Scientist: The target is a methyl-accepting chemotaxis protein from Methyloceanibacter: MQSIVTTMSDVNQNTQEIAGAVQQQSAATSEISHGVRQAARGTEDVAAHMPDVTKAVDETSQSAGQMLQVSKDLSRHGEQLRHTVENFLRRVAAADALNNAS

The starting minibinder is: GSPFGPPGRRRLRRRRRRRRRKLRRIIRKLRRIHDLLDDLGAKISALHARAMSGGTPLDAEIDADYPLIMEQIGIMKNDLEQLMAIVAKQL

A model of the two together, with the target as the first chain:
């Protein structure tokens, strides 16, 4: 009788502790997901302004060659940055998923 | 008389003023991108700090990407500063 009651009490307490830990892990996952979306939005905003700069430079005379070359370099570096940020965000999301599974 | 006489001189001055306004607008857009890159860097740094405090199994790979992102942001800021300097010489 007493050993059964004690076992059921231990199961209830362990279940409540697991539920609390799951809730804390869920909150941490939400914070990382929010951070990932904010970083992705920042990358998109940078990329969205690049075509406007290229168009404006194309309309300018005299130093157009230098401006065009630096604008092409800027676009290439922007693509490299986008790729590296996407890899970073993917790895952070994957690491977070592994922690939730543990 | 001719289309390129006294009216041509006024058209040239108006084109120069429009060109300068366009160049100033370009500089403002380049500064905005420069500020957006600072904001992106801050967001990546905050996310990196949160990931590192979580003790993730991929900490070493995340550690490798973070300094590369910050370096690439620096390279782009240098490109923007070079472009702003070239455009400013046209004013």
């Amino acid at each position: 009788m007493q050993s059964i009651v004690t076992t059921m009490s231990d199961v209830n307490q362990n279940t409540q502790e697991i539920a609390g830990a799951v809730q804390q892990q869920s909150a941490a996952t939400s914070e990382i997901s929010h951070g990932v979306r904010q970083a992705a939005r920042g990358t998109e905003d940078v990329a969205a302004h690049m075509p406007d700069v290229t168009k404006a430079v194309d309309e300018t005379s005299q130093s157009a060659g230098q401006m065009l070359q630096v604008s092409k370099d800027l676009s290439r570096h922007g693509e490299q940055l986008r790729h590296t940020v996407e890899n970073f965000l993917r790895r952070v999301a994957a690491a977070d998923a592994l922690n939730n599974a543990s | 008389g001719s289309p390129f006489g006294p009216p041509g001189r006024r058209r040239l001055r108006r084109r120069r003023r429009r060109r300068r306004r366009k160049l100033r607008r370009i500089i403002r857009k380049l500064r905005r991108i420069h500020d957006l890159l600072d904001d992106l860097g801050a967001k990546i740094s905050a996310l990196h700090a949160r990931a590192m405090s979580g003790g993730t199994p991929l900490d070493a790979e995340i550690d490798a990407d973070y300094p590369l992102i910050m370096e690439q942001i620096g390279i782009m800021k240098n490109d923007l500063e070079q472009l702003m300097a070239i455009v400013a010489k046209q004013l």

Where is the site?

Colleague: It lies along the target's helices, roughly Ser3 to Val36 and Thr60 to Asn99, and mixes hydrophobic and polar side chains. Every structure and outcome here comes from computation, with nothing measured. The starting binder is our baseline, and the model cannot place it reliably.

Scientist: What happens with D65P and I69A, in the binder's second helix?

Colleague: Neither old residue has contacts we can trust, and the prediction is about level. The candidate is also unplaced, so we learn little about either position.

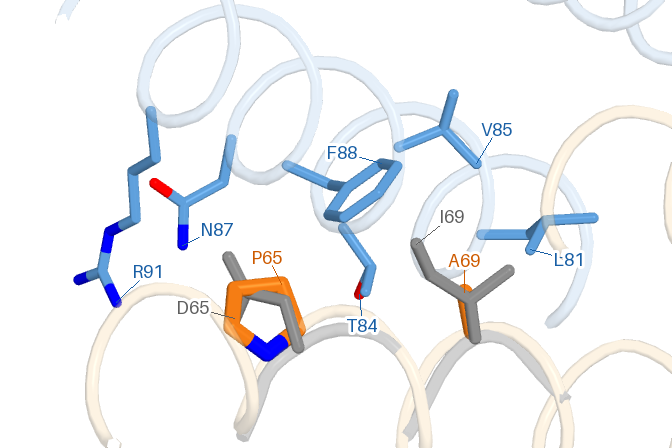
D65P and I69A near target Thr84, Phe88 and Arg91, with old side chains gray, new ones orange and target residues blue. Only one of the repeated predictions is pictured each time, with dashes for its possible hydrogen bonds; the text goes by what most predictions agree on, which may be fewer bonds.

Scientist: And D79L with Q90N, further along that helix?

Colleague: Again there are no dependable contacts to start from. The pair makes no real difference in silico, and the binding mode stays uncertain.

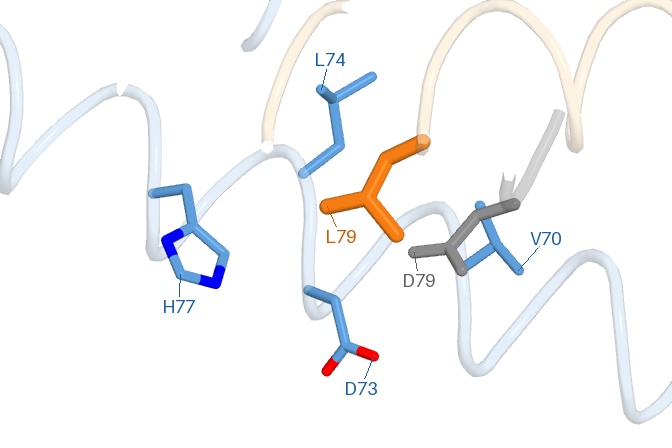
D79L with target Val70, Asp73, Leu74 and His77.

Scientist: What about L36M and L37G in the first helix, plus D79N?

Colleague: None of the old residues has a known partner. This candidate is predicted to bind worse and remains unplaced, so contacts cannot explain it, though glycine generally destabilizes helices.

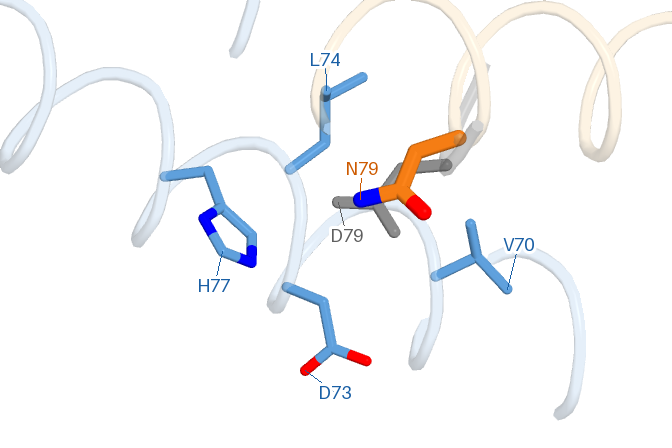
D79N with target Val70, Asp73, Leu74 and His77.

Scientist: How do I33K, in the first helix, and T56I, in the loop, fare?

Colleague: Starting from the same unplaced baseline, they come out far ahead in the prediction, and a defined complex appears. Lys33 lies against target Ala21, Val22 and Gln25, and Ile56 against target Ala95 and Asp96. Lysine's long stem can pack while its charged tip stays hydrated, and isoleucine adds hydrophobic surface. Either could be responsible, and both enter the baseline.

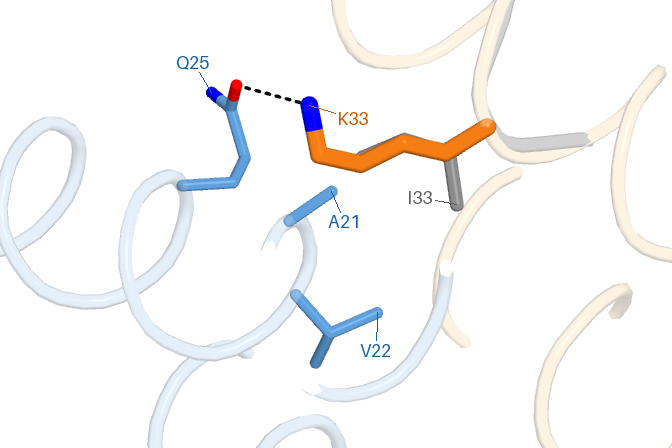
I33K with target Ala21, Val22 and Gln25.

Scientist: What does adding I26Q, D79E and I86L do?

Colleague: Ile26 touches target Ile32. Asp79 meets target Leu74 and hydrogen-bonds to His77, while Ile86 rests on target Ser63, Gln66 and Met67. The trio is predicted to be advantageous and becomes the baseline. Gln26 keeps its contact and adds a hydrogen bond to target Gln25. The longer Glu79 keeps its bond and also reaches target Val70 and Asp73, despite the latter's like charge. Leu86 loses Ser63, so the gain plausibly comes from the other two.

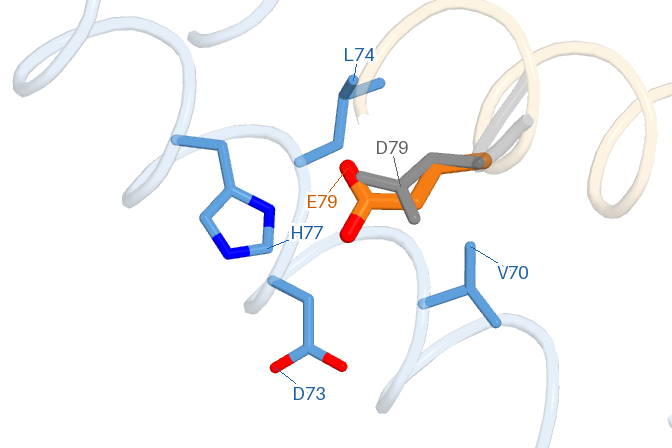
D79E with target Val70, Asp73, Leu74 and His77.

Scientist: Suppose we make K22A, L37V, K43M and I69L.

Colleague: Lys22 grazes target Glu31, Leu37 touches target Ile18, Lys43 lies on target Asp10, and Ile69 covers target Thr84, Val85 and Phe88. The set is expected to hurt. Ala22 loses contact, but the others keep their partners and Met43 adds target Val11. Binder Asp39 loses its hydrogen bond to target Asn14, which may matter, as may removing a positive charge beside Asp10.

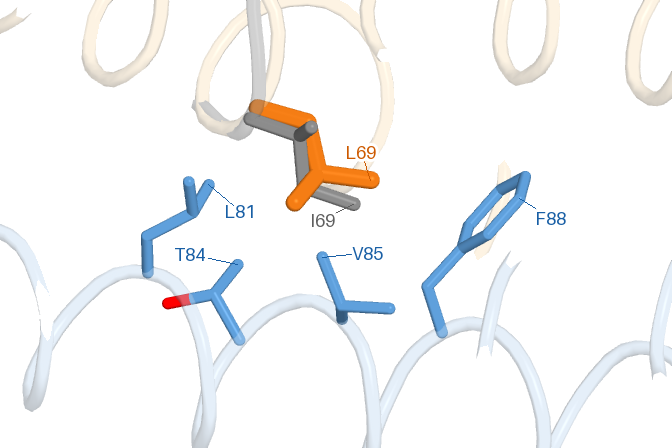
I69L with target Leu81, Thr84, Val85 and Phe88.

Scientist: And L47I with A64G?

Colleague: Leu47 sits among target Ile4, Thr7, Met8 and Phe88, while Ala64 has no lasting partner. The changes are predicted to be tolerated, with no gain, so the baseline stands. Ile47 trades Ile4 for Val11, apparently an even exchange of hydrophobic contacts, and Gly64 stays off the target.

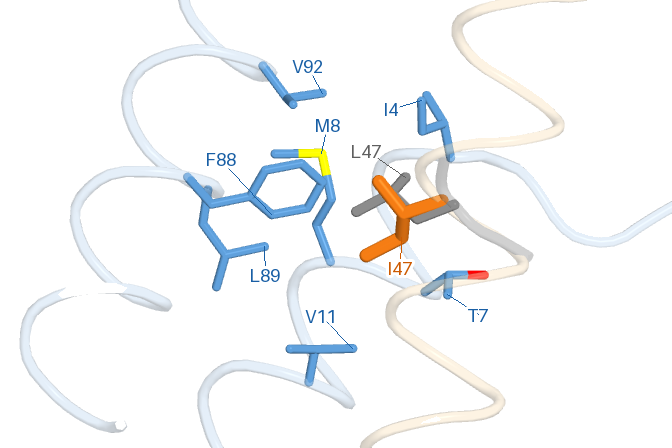
L47I with target Ile4, Thr7, Met8, Val11 and Phe88.

Scientist: What of L30K, E61A and Q82N?

Colleague: Leu30 leans on target Gln25, Glu61 forms a salt bridge with target Arg91, and Gln82 brushes target Val70. This candidate underperforms in silico. All three positions keep their neighbours, but Ala61 cannot make the salt bridge. That is the likeliest cost, although it is not isolated.

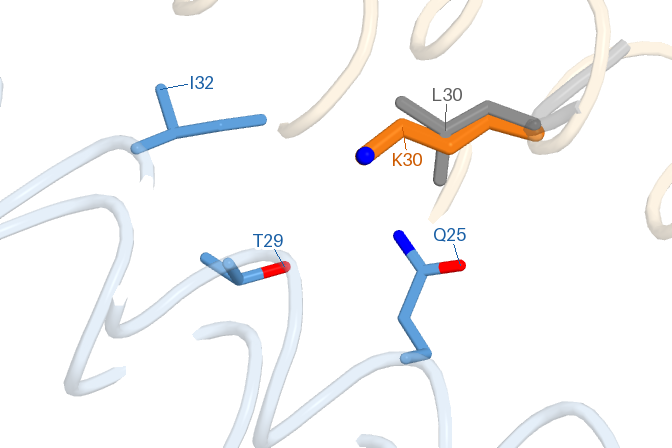
L30K with target Gln25, Thr29 and Ile32.

Scientist: How about K33A, L47I and R50K?

Colleague: In this baseline, Lys33 both packs against and hydrogen-bonds to target Gln25. Leu47 occupies its hydrophobic patch, and Arg50 touches target Ser3 and bonds to the backbone of Gln2. The candidate is predicted to bind far worse. The binder shifts, leaving Ala33 and Lys50 skimming different target residues, while Ile47 keeps only Phe88 of its old partners. Since L47I was tolerated earlier, suspicion falls on the other two.

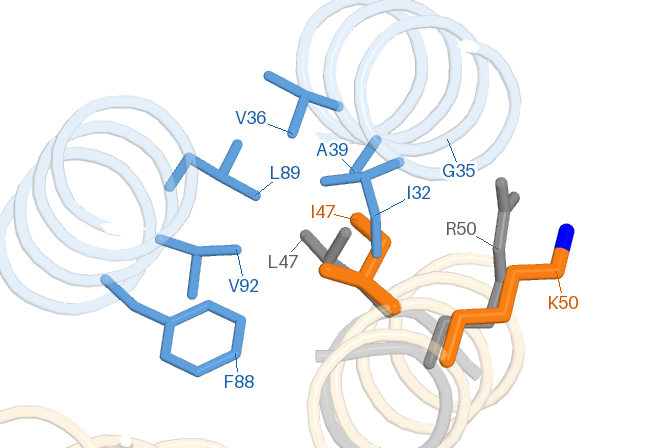
L47I and R50K with target Ile32, Gly35, Val36 and Phe88.

Scientist: Then what if L47I and R50K come with Q90H instead?

Colleague: Positions 47 and 50 start as before, and Gln90 touches target Val36. The prediction is essentially unchanged, and we keep the baseline. Ile47 adds target Val11 and Val92, Lys50 retains the backbone bond, and His90 hydrogen-bonds to target Ser63. This points to K33A as the previous problem, unless His90 is masking a loss.

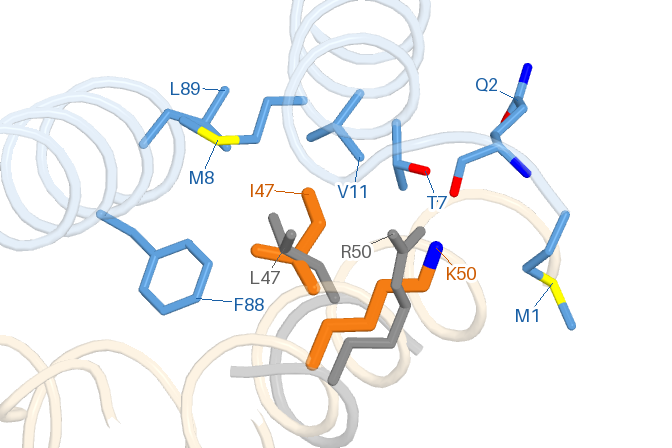
L47I and R50K with target Gln2, Thr7, Met8, Val11 and Phe88.

Scientist: What do L47I, H48Y, G54Q and Q90F do together?

Colleague: Leu47 and Gln90 start with those same partners, His48 has no persistent contact, and Gly54 just reaches target Asn99. The combination outperforms the baseline in silico and replaces it. Tyr48 joins Ile47 on target Phe88, while Phe90 spreads across target Val36, Thr60, Ser63 and Met67. Binder Lys89 gains a hydrogen bond to Ser63, and Gln54 stays marginal. The two aromatic rings probably contribute by burying more surface.

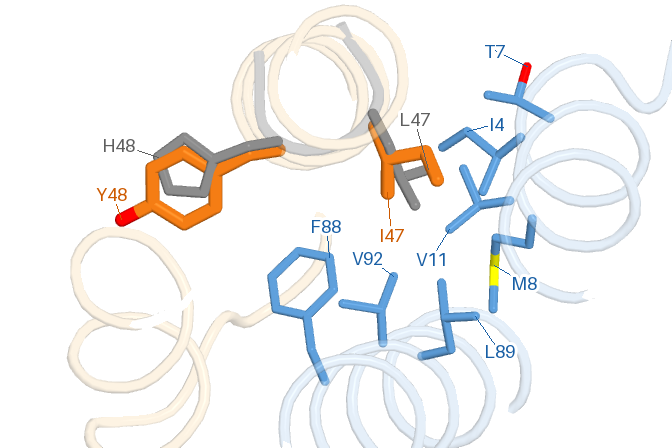
L47I and H48Y with target Thr7, Met8, Val11 and Phe88.

Scientist: Consider K29L, L36W, L40V and E79S.

Colleague: Lys29 grazes target Gln25, Leu36 touches target Ile18, and Leu40 spans target Val11, Ile18 and Leu81. Glu79 holds target His77 and its neighbours. The candidate comes out behind in the prediction. Leu29 and Val40 make no sustained contact, Trp36 moves to target Asn14, and Ser79 loses the hydrogen bond. The side chains at 40 and 79 look too short.

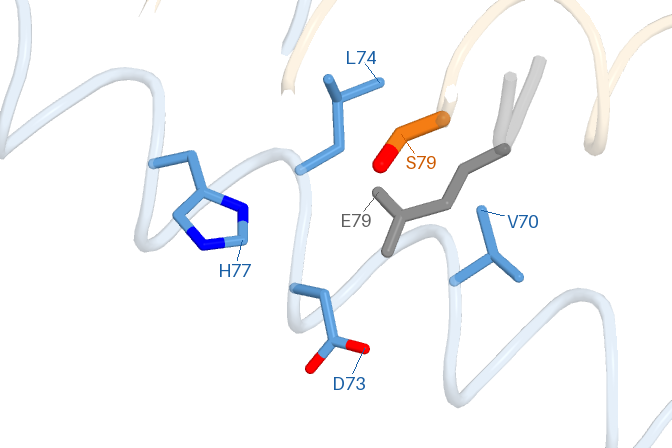
E79S with target Val70, Asp73, Leu74 and His77.

Scientist: And K33M, L36I and E79R?

Colleague: Lys33 bonds to target Gln25, Leu36 meets target Ile18, and Glu79 bonds to target His77 while sitting near Asp73. These changes are predicted to be severely damaging. Met33 and Ile36 still pack, but methionine loses the hydrogen bond. Arg79 touches only target Val70, forming no salt bridge with Asp73. Losing both hydrogen bonds and much of the packing at 79 probably outweighs any relief from repulsion.

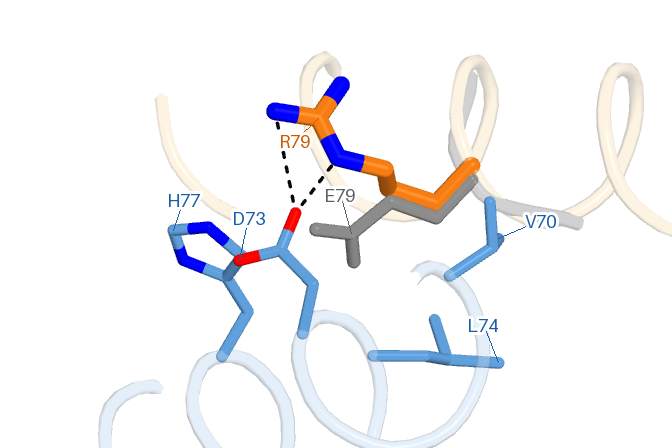
E79R with target Val70, Asp73, Leu74 and His77.

Scientist: What about the hydrophobic changes L30M, L40I, I62Y and L83M?

Colleague: Leu30 touches target Gln25, and Leu40 spans its three hydrophobic partners. Ile62 meets target Phe88, Arg91 and Val92, and Leu83 meets target Met67 and Val70. Together the changes are expected to hurt. Met30 and Tyr62 keep their contacts, but Ile40 gives up Val11 and Leu81 for Asn14, and Met83 swaps Met67 for Ser71. As with valine, branching near the backbone may suit position 40 poorly.

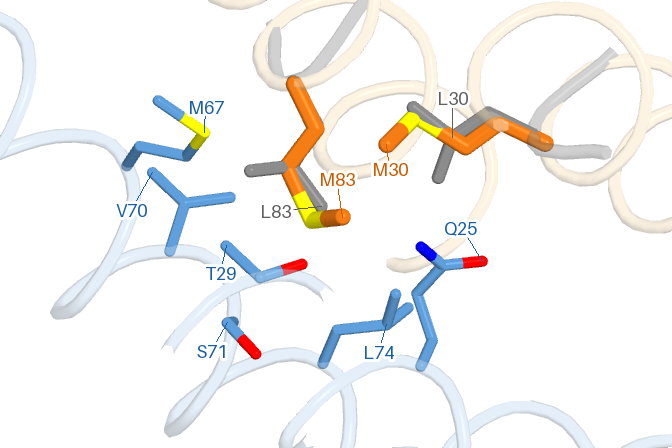
L83M and L30M with target Gln25, Met67, Val70 and Ser71.

Scientist: How do L37E, D65N and L80F compare?

Colleague: Leu37 rests on target Ile18 and Leu80 on target Leu74. Asp65 lies against target Thr84 and Phe88 and forms a salt bridge with Arg91. The candidate falls far behind in the prediction. Asn65 still packs but loses the bridge, and Glu37 puts a charge against hydrophobic Ile18. Phe80 adds target Val22, yet binder Glu79 and Leu83 both lose Val70. Any of these could contribute.

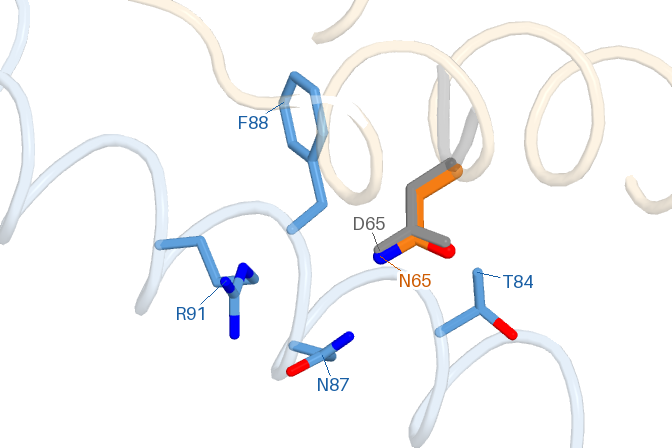
D65N with target Thr84, Asn87, Phe88 and Arg91.

Scientist: And K33L with Y48F?

Colleague: Lys33 packs on target Ala21 and bonds to Gln25, while Tyr48 touches target Phe88. The pair is predicted to bind worse. Phe48 keeps its partner, whereas Leu33 loses steady contact, making it the likelier cause. Binder Lys89 also loses its bond to target Ser63.

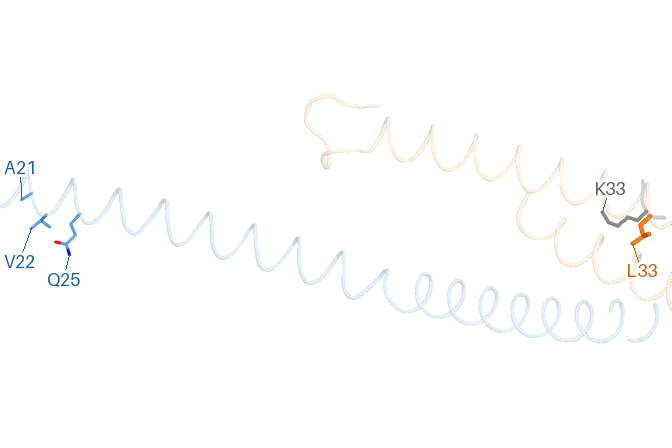
K33L with target Ala21, Val22 and Gln25.

Scientist: Which design is best overall?

Colleague: The one carrying I26Q, I33K, L47I, H48Y, G54Q, T56I, D79E, I86L and Q90F. It has a confidently modelled interface and is predicted to bind far better than the start. Its sequence is: GSPFGPPGRRRLRRRRRRRRRKLRRQIRKLRRKHDLLDDLGAKISAIYARAMSQGIPLDAEIDADYPLIMEQIGIMKNELEQLMALVAKFL

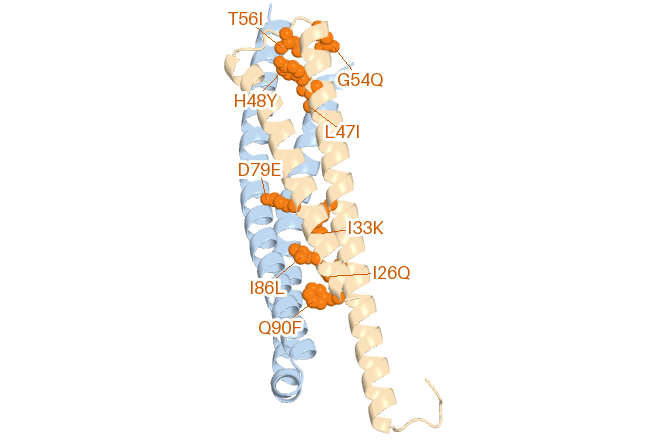
The final complex, with the target pale blue, the binder pale orange and side chains that differ from the start as orange spheres.

Scientist: So what does this target want from a binder?

Colleague: The predictions favor a long hydrophobic seam across both binder helices. Leu37 and Leu40 cover target Ile18. Ile44, Ile47, Tyr48, Ile62 and Ile69 surround target Phe88, with leucine also fitting at 47. Met76 and Leu80 meet target Leu74, while Leu83, Leu86 and Phe90 gather on target Met67. In the loop, Ile56 covers target Ala95.

They also favor specific polar partners: binder Gln26 and Lys33 for target Gln25, Glu79 for target His77, and acids at 61 and 65 for target Arg91. The changes to avoid appear to be replacing Lys33 with a nonpolar residue, neutralizing those acids, putting serine or arginine at 79, using valine or isoleucine at 40, and placing a charge at 37. Because the changes come in groups, each of these preferences remains an inference.